Mutating an antibody Fv against a Tupanvirus protein

The target was a putative orfan protein from Tupanvirus, or possibly one domain of it: MSNEACEMTEYYLRKIPSEKNKCSDIKKALELCNSNGLSHCELIKKDFDFCTANVKRMEEVLTESKIKCNLYNRLSR

The starting Fv, with its heavy and light variable domains, was: VH: QVQLVQSGAEVKKPGSSVKVSCKASGYTFTRSPMNWVRQAPGQGLEWMGEIFPRFGDIYYNEKFKAKATITADKSTSTAYMELSSLRSEDTAVYYCARLRLSPGSYLDYWGQGTTVTVSS VL: DIQMTQSPSSLSASVGDRVTITCRASQDITNKLNWYQQKPGKAPKLLIYYANKLQSGVPSRFSGSGSGTDFTFTISSLQPEDIATYFCQQSYEKALTFGGGTKVEIK

Predicted complex (target, then binder):
């Protein structure tokens, strides 16, 4: 039987790279907006900041779930 | 025993839509993502998208993002995929498959497949 | 997306022969490579997960090896019931991708 922490570890390991790619795309859009002097760049900046904060939160959850998964595997061996 | 039972074959006209169902049993539906994979006649396998019923997260292959709508009903342990604006190139077998998350990520159980034929 | 290049696209072998199929990823995917068997008219079936781990109930004549970008699938002694198409598939990232498949036939 698998532990929920181990399942969550695998889920976030696969999810985080996809979310980082989204953030990279938003960053490119922000850079293009700023270089063209457009008036709506602050909205793109907000989207970028939200994206990176969400990735950081996911990385924190991943770190915690790895610890729990490793403990579960050691105890259930 | 894990079982994924899909709805029956469909013959559809171009421009119409179809909704394929995949009823899961033998496991906790919300603990594993459900995936959809298509296979056109004589072709290989293409991943279409995934829904994780626990969180409601849905991810699409960009190729199919405008074509497919993936949903799930937790109360009936059933996943759905609706295909819109059907064209002849949408003729394929459509599989649902469960993604196991431990001890690794792989598609361990597959539905029997639903053949969708689009012809005038 | 991660491209999976599978070879050969088809092969023909005798019962008892050793069969080898290769799969190459366009980037390092660690060991996150799975192998599936698909018999005519049937859904695919998982044989091997994470490069070399045999799924429960799968005969031991099936094996896999490799890591990084280069992976190998082996049938040590081909049996008549092994006539099928075999697919590799990466699960390193969310967007799953499959190799083009290898059709195995008996001479």

The site was a helical stretch of the target, with acidic E7 and E10 toward one end, basic R14 and K15 toward the other, and M8 and Y11 offering nonpolar surface. With each chain numbered sequentially, heavy R31, E50 and D57 formed salt bridges to target E7, R14 and K15, respectively. Heavy F52, F55 and L101 gathered around target Y11, while heavy S105 and light Y50 hydrogen-bonded to target E10. All structures and outcomes here were computed, and none was measured.

The first trial, heavy R31H, replaced the CDR-H1 arginine that paired with target E7. It ranked worse than the starting design, and no reliable pose emerged. Histidine is shorter and mostly neutral, so it probably could not sustain the salt bridge.

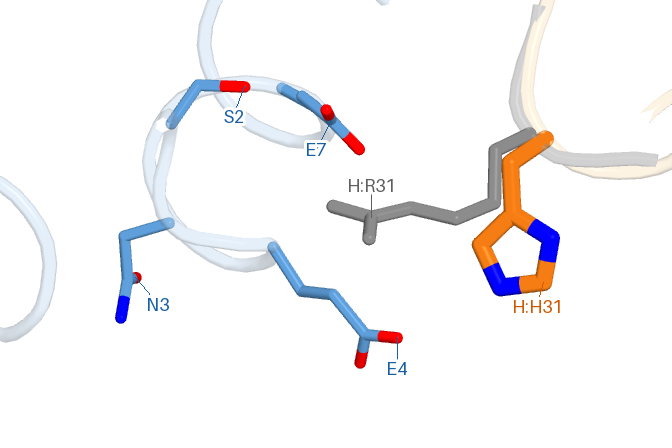
Heavy R31H is laid onto the earlier pose, with the old side chain gray, the new one orange, and target S2, N3, E4 and E7 blue. Each close-up shows one of several predicted models, with close polar atoms joined by dashes; only those that persist from model to model count as bonds in the text.

Heavy R31Y put tyrosine in place of the same partner of target E7. This also scored below the start and could not be placed with confidence. Both replacements could donate a hydrogen bond, which suggested that arginine's charge or flexible reach was what mattered.

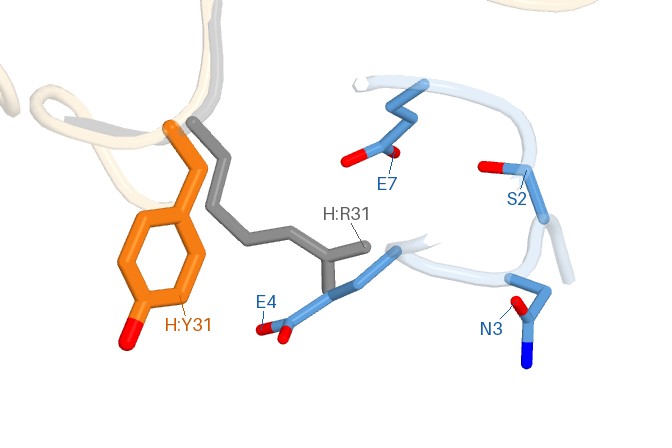
Heavy R31Y is overlaid on the earlier pose beside target S2, N3, E4 and E7.

Light E93L changed a CDR-L3 glutamate that only grazed target R14. The variant outperformed the start in silico and became the current lead. The leucine and neighboring light Y92 both settled against target P17, the light K94 backbone hydrogen-bonded to target S18, and light Y50 took over packing against target E10 from heavy S105. A nonpolar side chain suits a proline ring, and this one may have helped seat the whole loop.

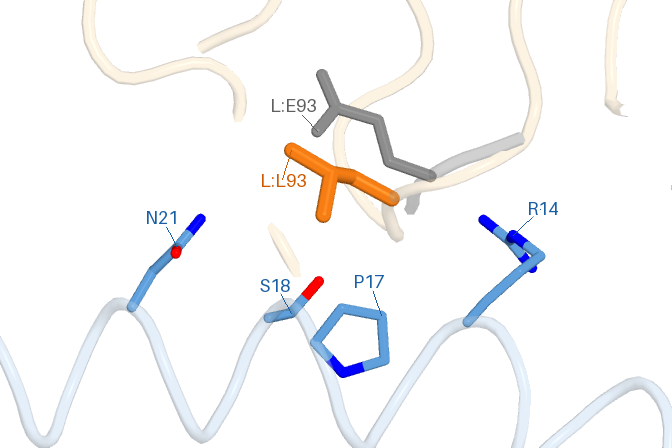
Light E93L is shown with target R14, P17, S18 and N21.

Light Y92W enlarged the aromatic residue now resting on target P17. It was predicted to bind far worse than the current lead. The pose was too uncertain to read, but the bulkier indole may not have fitted beside the proline.

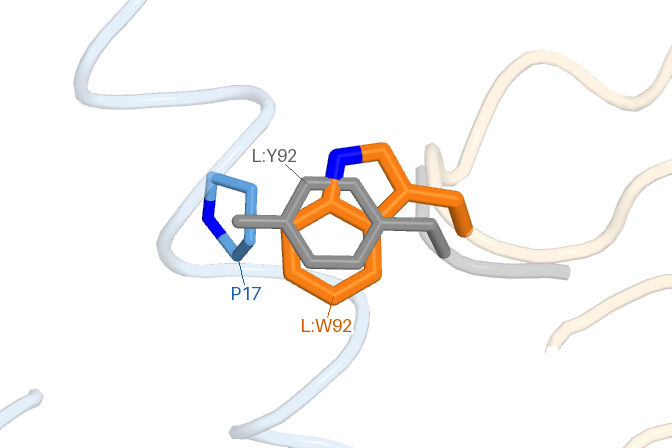
Light Y92W appears next to target P17.

In CDR-H2, heavy D57W replaced the aspartate that hydrogen-bonded to target Y11 and paired with target K15. The design ranked far worse and gave no dependable pose. Losing a carboxylate that served both a hydroxyl and an amine was the likely cost.

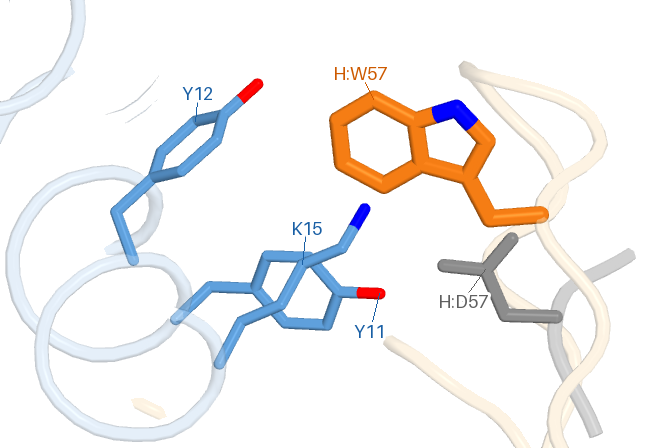
Heavy D57W is drawn with target Y11, Y12 and K15.

Light L93V shortened the leucine lying against target P17. It scored far below the current lead, with no convincing placement on the target. Valine is also nonpolar, so the difference presumably lay in its shorter reach or its branching next to the backbone.

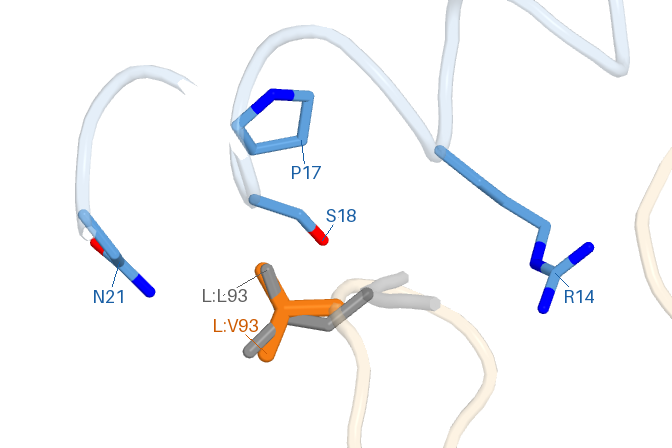
Light L93V is laid onto the earlier pose near target R14, P17, S18 and N21.

Light S91K introduced lysine at a CDR-L3 serine that just brushed target R14. This underperformed by a wide margin in silico, and its binding mode was unresolved. A long cationic side chain beside the arginine could have been repelled.

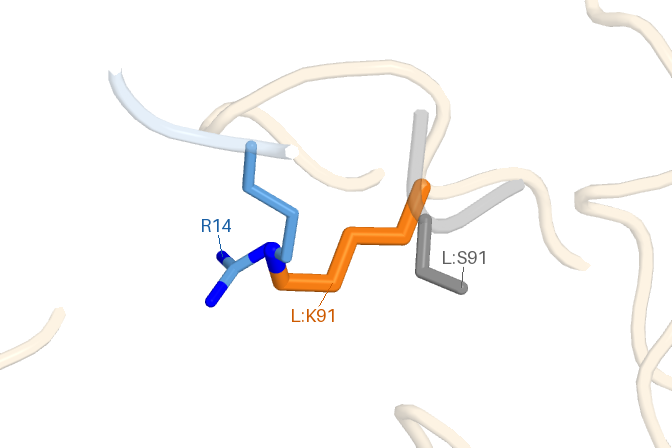
Light S91K is superposed on the earlier pose beside target R14.

Heavy L101D altered the CDR-H3 leucine nestled among target E7, E10 and Y11. Predicted binding was far worse, and no trustworthy pose was found. Aspartate would have removed nonpolar cover from the tyrosine and brought negative charge close to the glutamates.

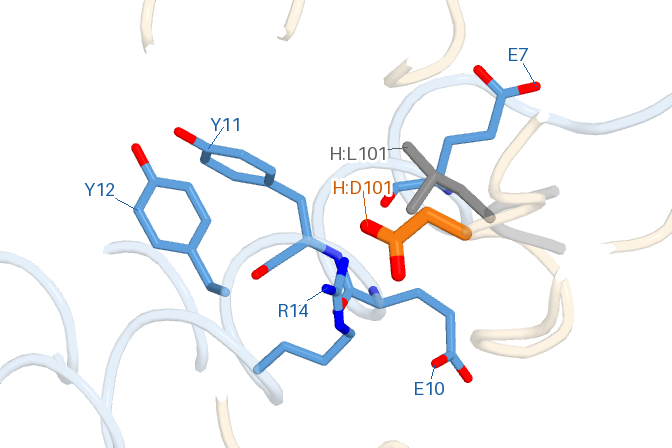
Heavy L101D is laid onto the earlier pose among target E7, E10, Y11, Y12 and R14.

Heavy D57L returned to the aspartate that engaged target Y11 and K15. The variant ranked far worse, again without a well-defined pose. Since a modest side chain fared like tryptophan, the missing polar interactions seemed a better explanation than bulk.

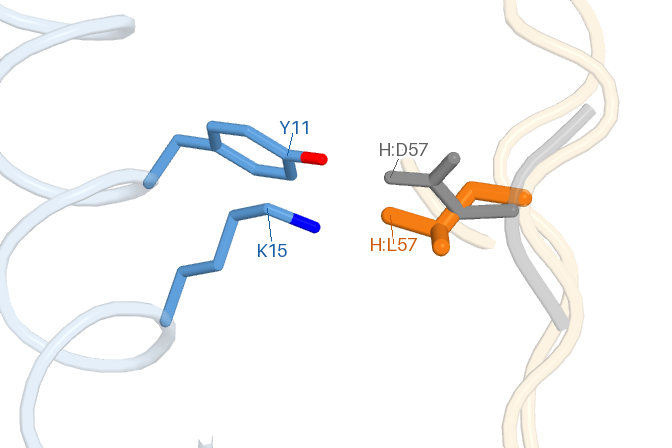
Heavy D57L is overlaid on the earlier pose with target Y11 and K15.

Light K94V replaced a CDR-L3 lysine that lay along target Y11, R14, K15 and S18, with its charge near R14 and its backbone hydrogen-bonded to R14 and S18. It scored above the current lead and was carried forward with light E93L. Valine kept the backbone bonds and the packing against target R14 and S18, while heavy S102 gained contact with target C6 and E7. Relief of charge repulsion probably outweighed the packing given up.

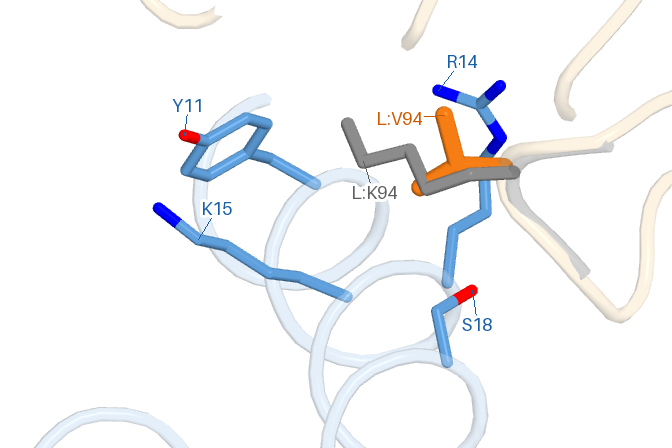
Light K94V is shown with target Y11, R14, K15 and S18.

Heavy R54K exchanged a CDR-H2 arginine that by now formed a salt bridge with target E4. The two designs ranked about the same, so arginine stayed. Lysine made the same bridge, suggesting that either cation would serve.

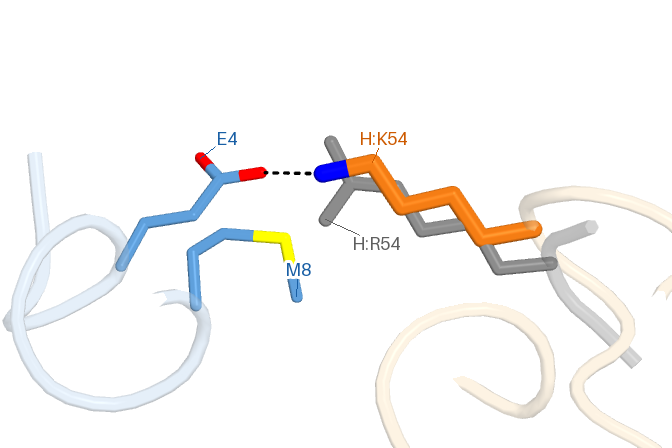
Heavy R54K appears with target E4 and M8.

Light S91G removed the serine side chain at the fringe of target R14. It scored far below the current lead. Glycine made no consistent target contact, and heavy S105 lost its hydrogen bond to target E10. So slight an original contact hardly explained the drop, although a more flexible loop might have unsettled nearby CDR-H3.

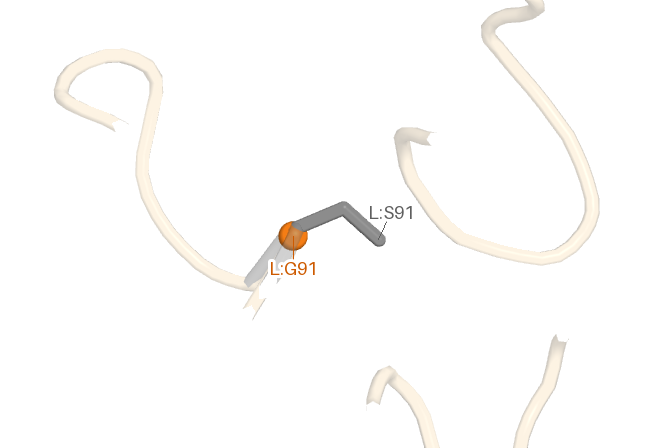
Light S91G is shown with the old binder laid onto the new pose and no target residue near enough to draw.

Heavy Y59R changed a CDR-H2 tyrosine in glancing contact with target K15 and E19. Predicted binding was essentially unchanged, and the mutation was not kept. Arginine only skimmed target S18, and heavy S102 lost its packing against target C6 and E7. Neither side chain appeared to be a major anchor.

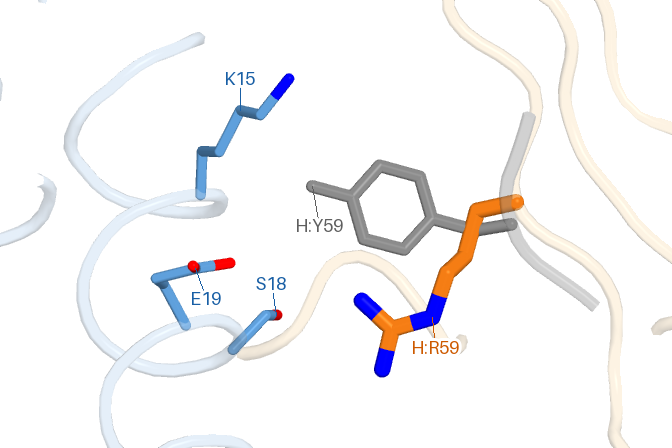
Heavy Y59R is drawn with target K15, S18 and E19.

Light S91H put an imidazole at the serine bordering target R14. It scored about level with the current lead, which was retained. Histidine met that arginine just as lightly, while heavy L99 lost its packing against target R14, and heavy L101 against target E10. The position evidently had room for a ring, so lysine's charge or length and glycine's flexibility looked like the earlier problems.

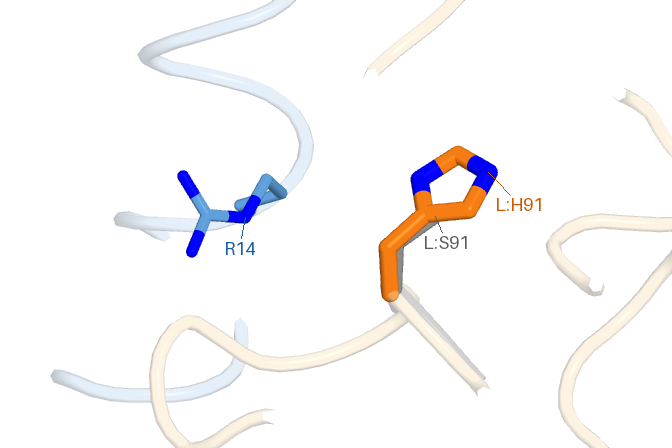
Light S91H is shown beside target R14.

Heavy L101K placed a positive charge where leucine contacted target E7, E10 and Y11. The variant ranked far worse and yielded no credible pose, despite the nearby glutamates. With both charges disfavored, this position most likely needed nonpolar packing.

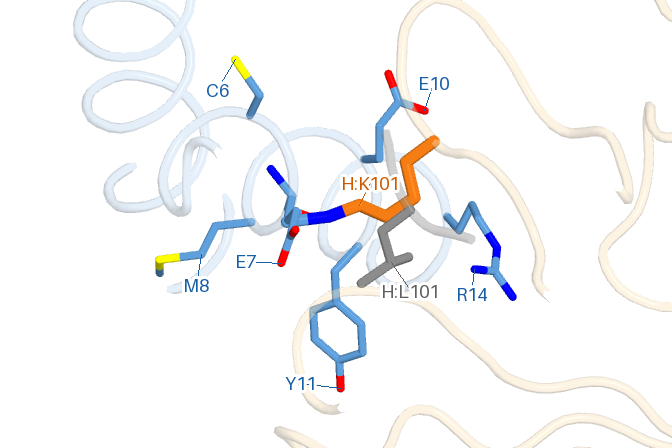
Heavy L101K appears among target C6, E7, M8, E10, Y11 and R14.

Heavy F55L trimmed the CDR-H2 phenylalanine that rested on target M8 and Y11. It outperformed the current lead in silico and took its place. Leucine held those contacts, heavy F52 and R54 now met target M8, and heavy P33 met target Y11, although heavy S102 no longer packed against target C6 and E7. The smaller side chain may have let its neighbors close around the nonpolar patch.

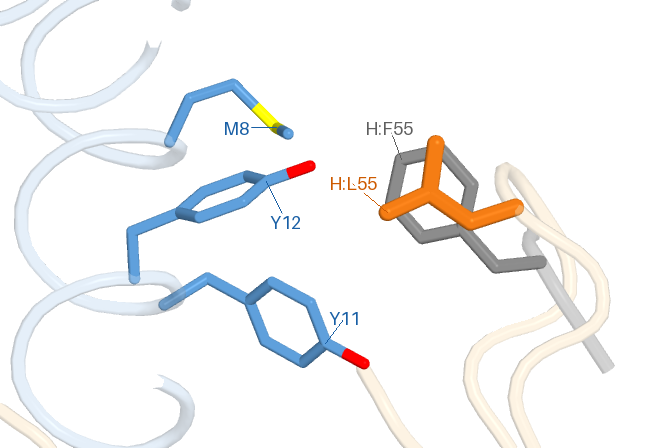
Heavy F55L is shown with target M8, Y11 and Y12.

Light Y92I swapped the ring lying against target P17 for a branched aliphatic side chain. It was predicted to bind worse. Isoleucine only grazed target L13, R14 and P17, and at target E10 light K32 gained a salt bridge while light Y50 lost its packing. Together with the tryptophan result, this suggested that the proline was best matched by a ring of tyrosine's size.

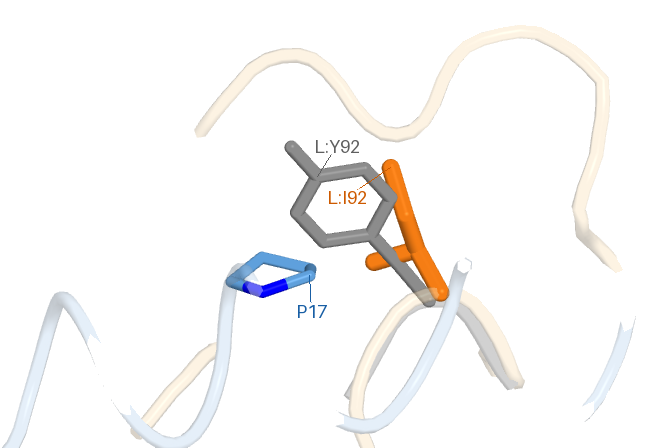
Light Y92I is drawn next to target P17.

Light L93V was tried again at the leucine contacting target P17, now with light K94V and heavy F55L present. It ranked worse, though by less than before. Valine reached target P17 and S18, and heavy S102 regained target E7, but light V94 lost its packing against target S18, and light Y50 against target E10. Valine's shape may have shifted the light chain's seating at the expense of those contacts.

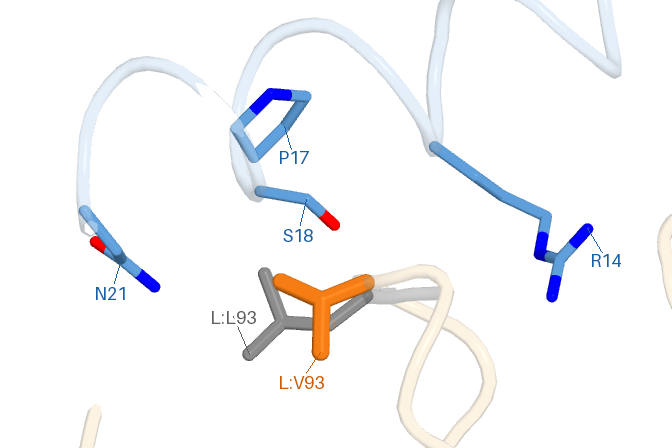
Light L93V appears with target R14, P17, S18 and N21.

The best design carried light E93L, light K94V and heavy F55L. It ranked far better than the start, and its interface was predicted with moderate confidence. Its sequence was: VH: QVQLVQSGAEVKKPGSSVKVSCKASGYTFTRSPMNWVRQAPGQGLEWMGEIFPRLGDIYYNEKFKAKATITADKSTSTAYMELSSLRSEDTAVYYCARLRLSPGSYLDYWGQGTTVTVSS VL: DIQMTQSPSSLSASVGDRVTITCRASQDITNKLNWYQQKPGKAPKLLIYYANKLQSGVPSRFSGSGSGTDFTFTISSLQPEDIATYFCQQSYLVALTFGGGTKVEIK

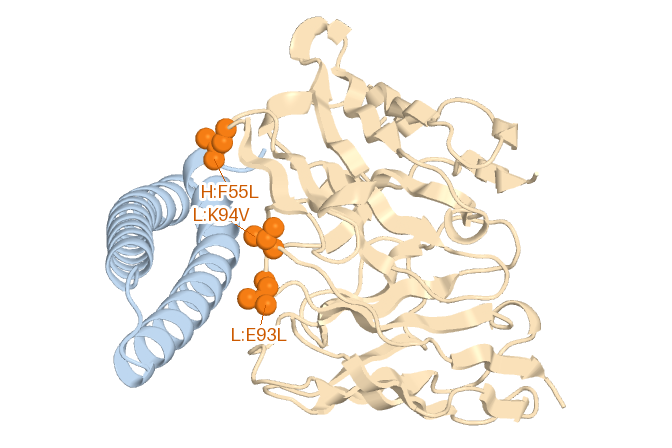
The final complex is shown with the target pale blue, the binder pale orange, and the side chains that differ from the start as orange spheres.

For this target, the predictions favored a snug nonpolar center with matched charges around it. Heavy P33, F52, L55 and L101 covered the patch at target M8 and Y11, with leucine preferred to phenylalanine at heavy 55. Arginine at heavy 31 suited target E7, and aspartate at heavy 57 suited target Y11 and K15. Heavy E50 paired with target R14, and heavy S105 and light Y50 hydrogen-bonded to target E10, although these were never varied. Along target R14, P17 and S18, the preferred light residues were tyrosine at 92, leucine at 93 and uncharged valine at 94.

Lysine at heavy 54, arginine at heavy 59 and histidine at light 91 were tolerated without gain. The predictions argued against giving up the salt bridges at heavy 31 and 57, placing either charge at heavy 101, putting lysine near target R14 at light 91 or 94, using glycine at light 91, or reshaping the tyrosine and leucine that met target P17.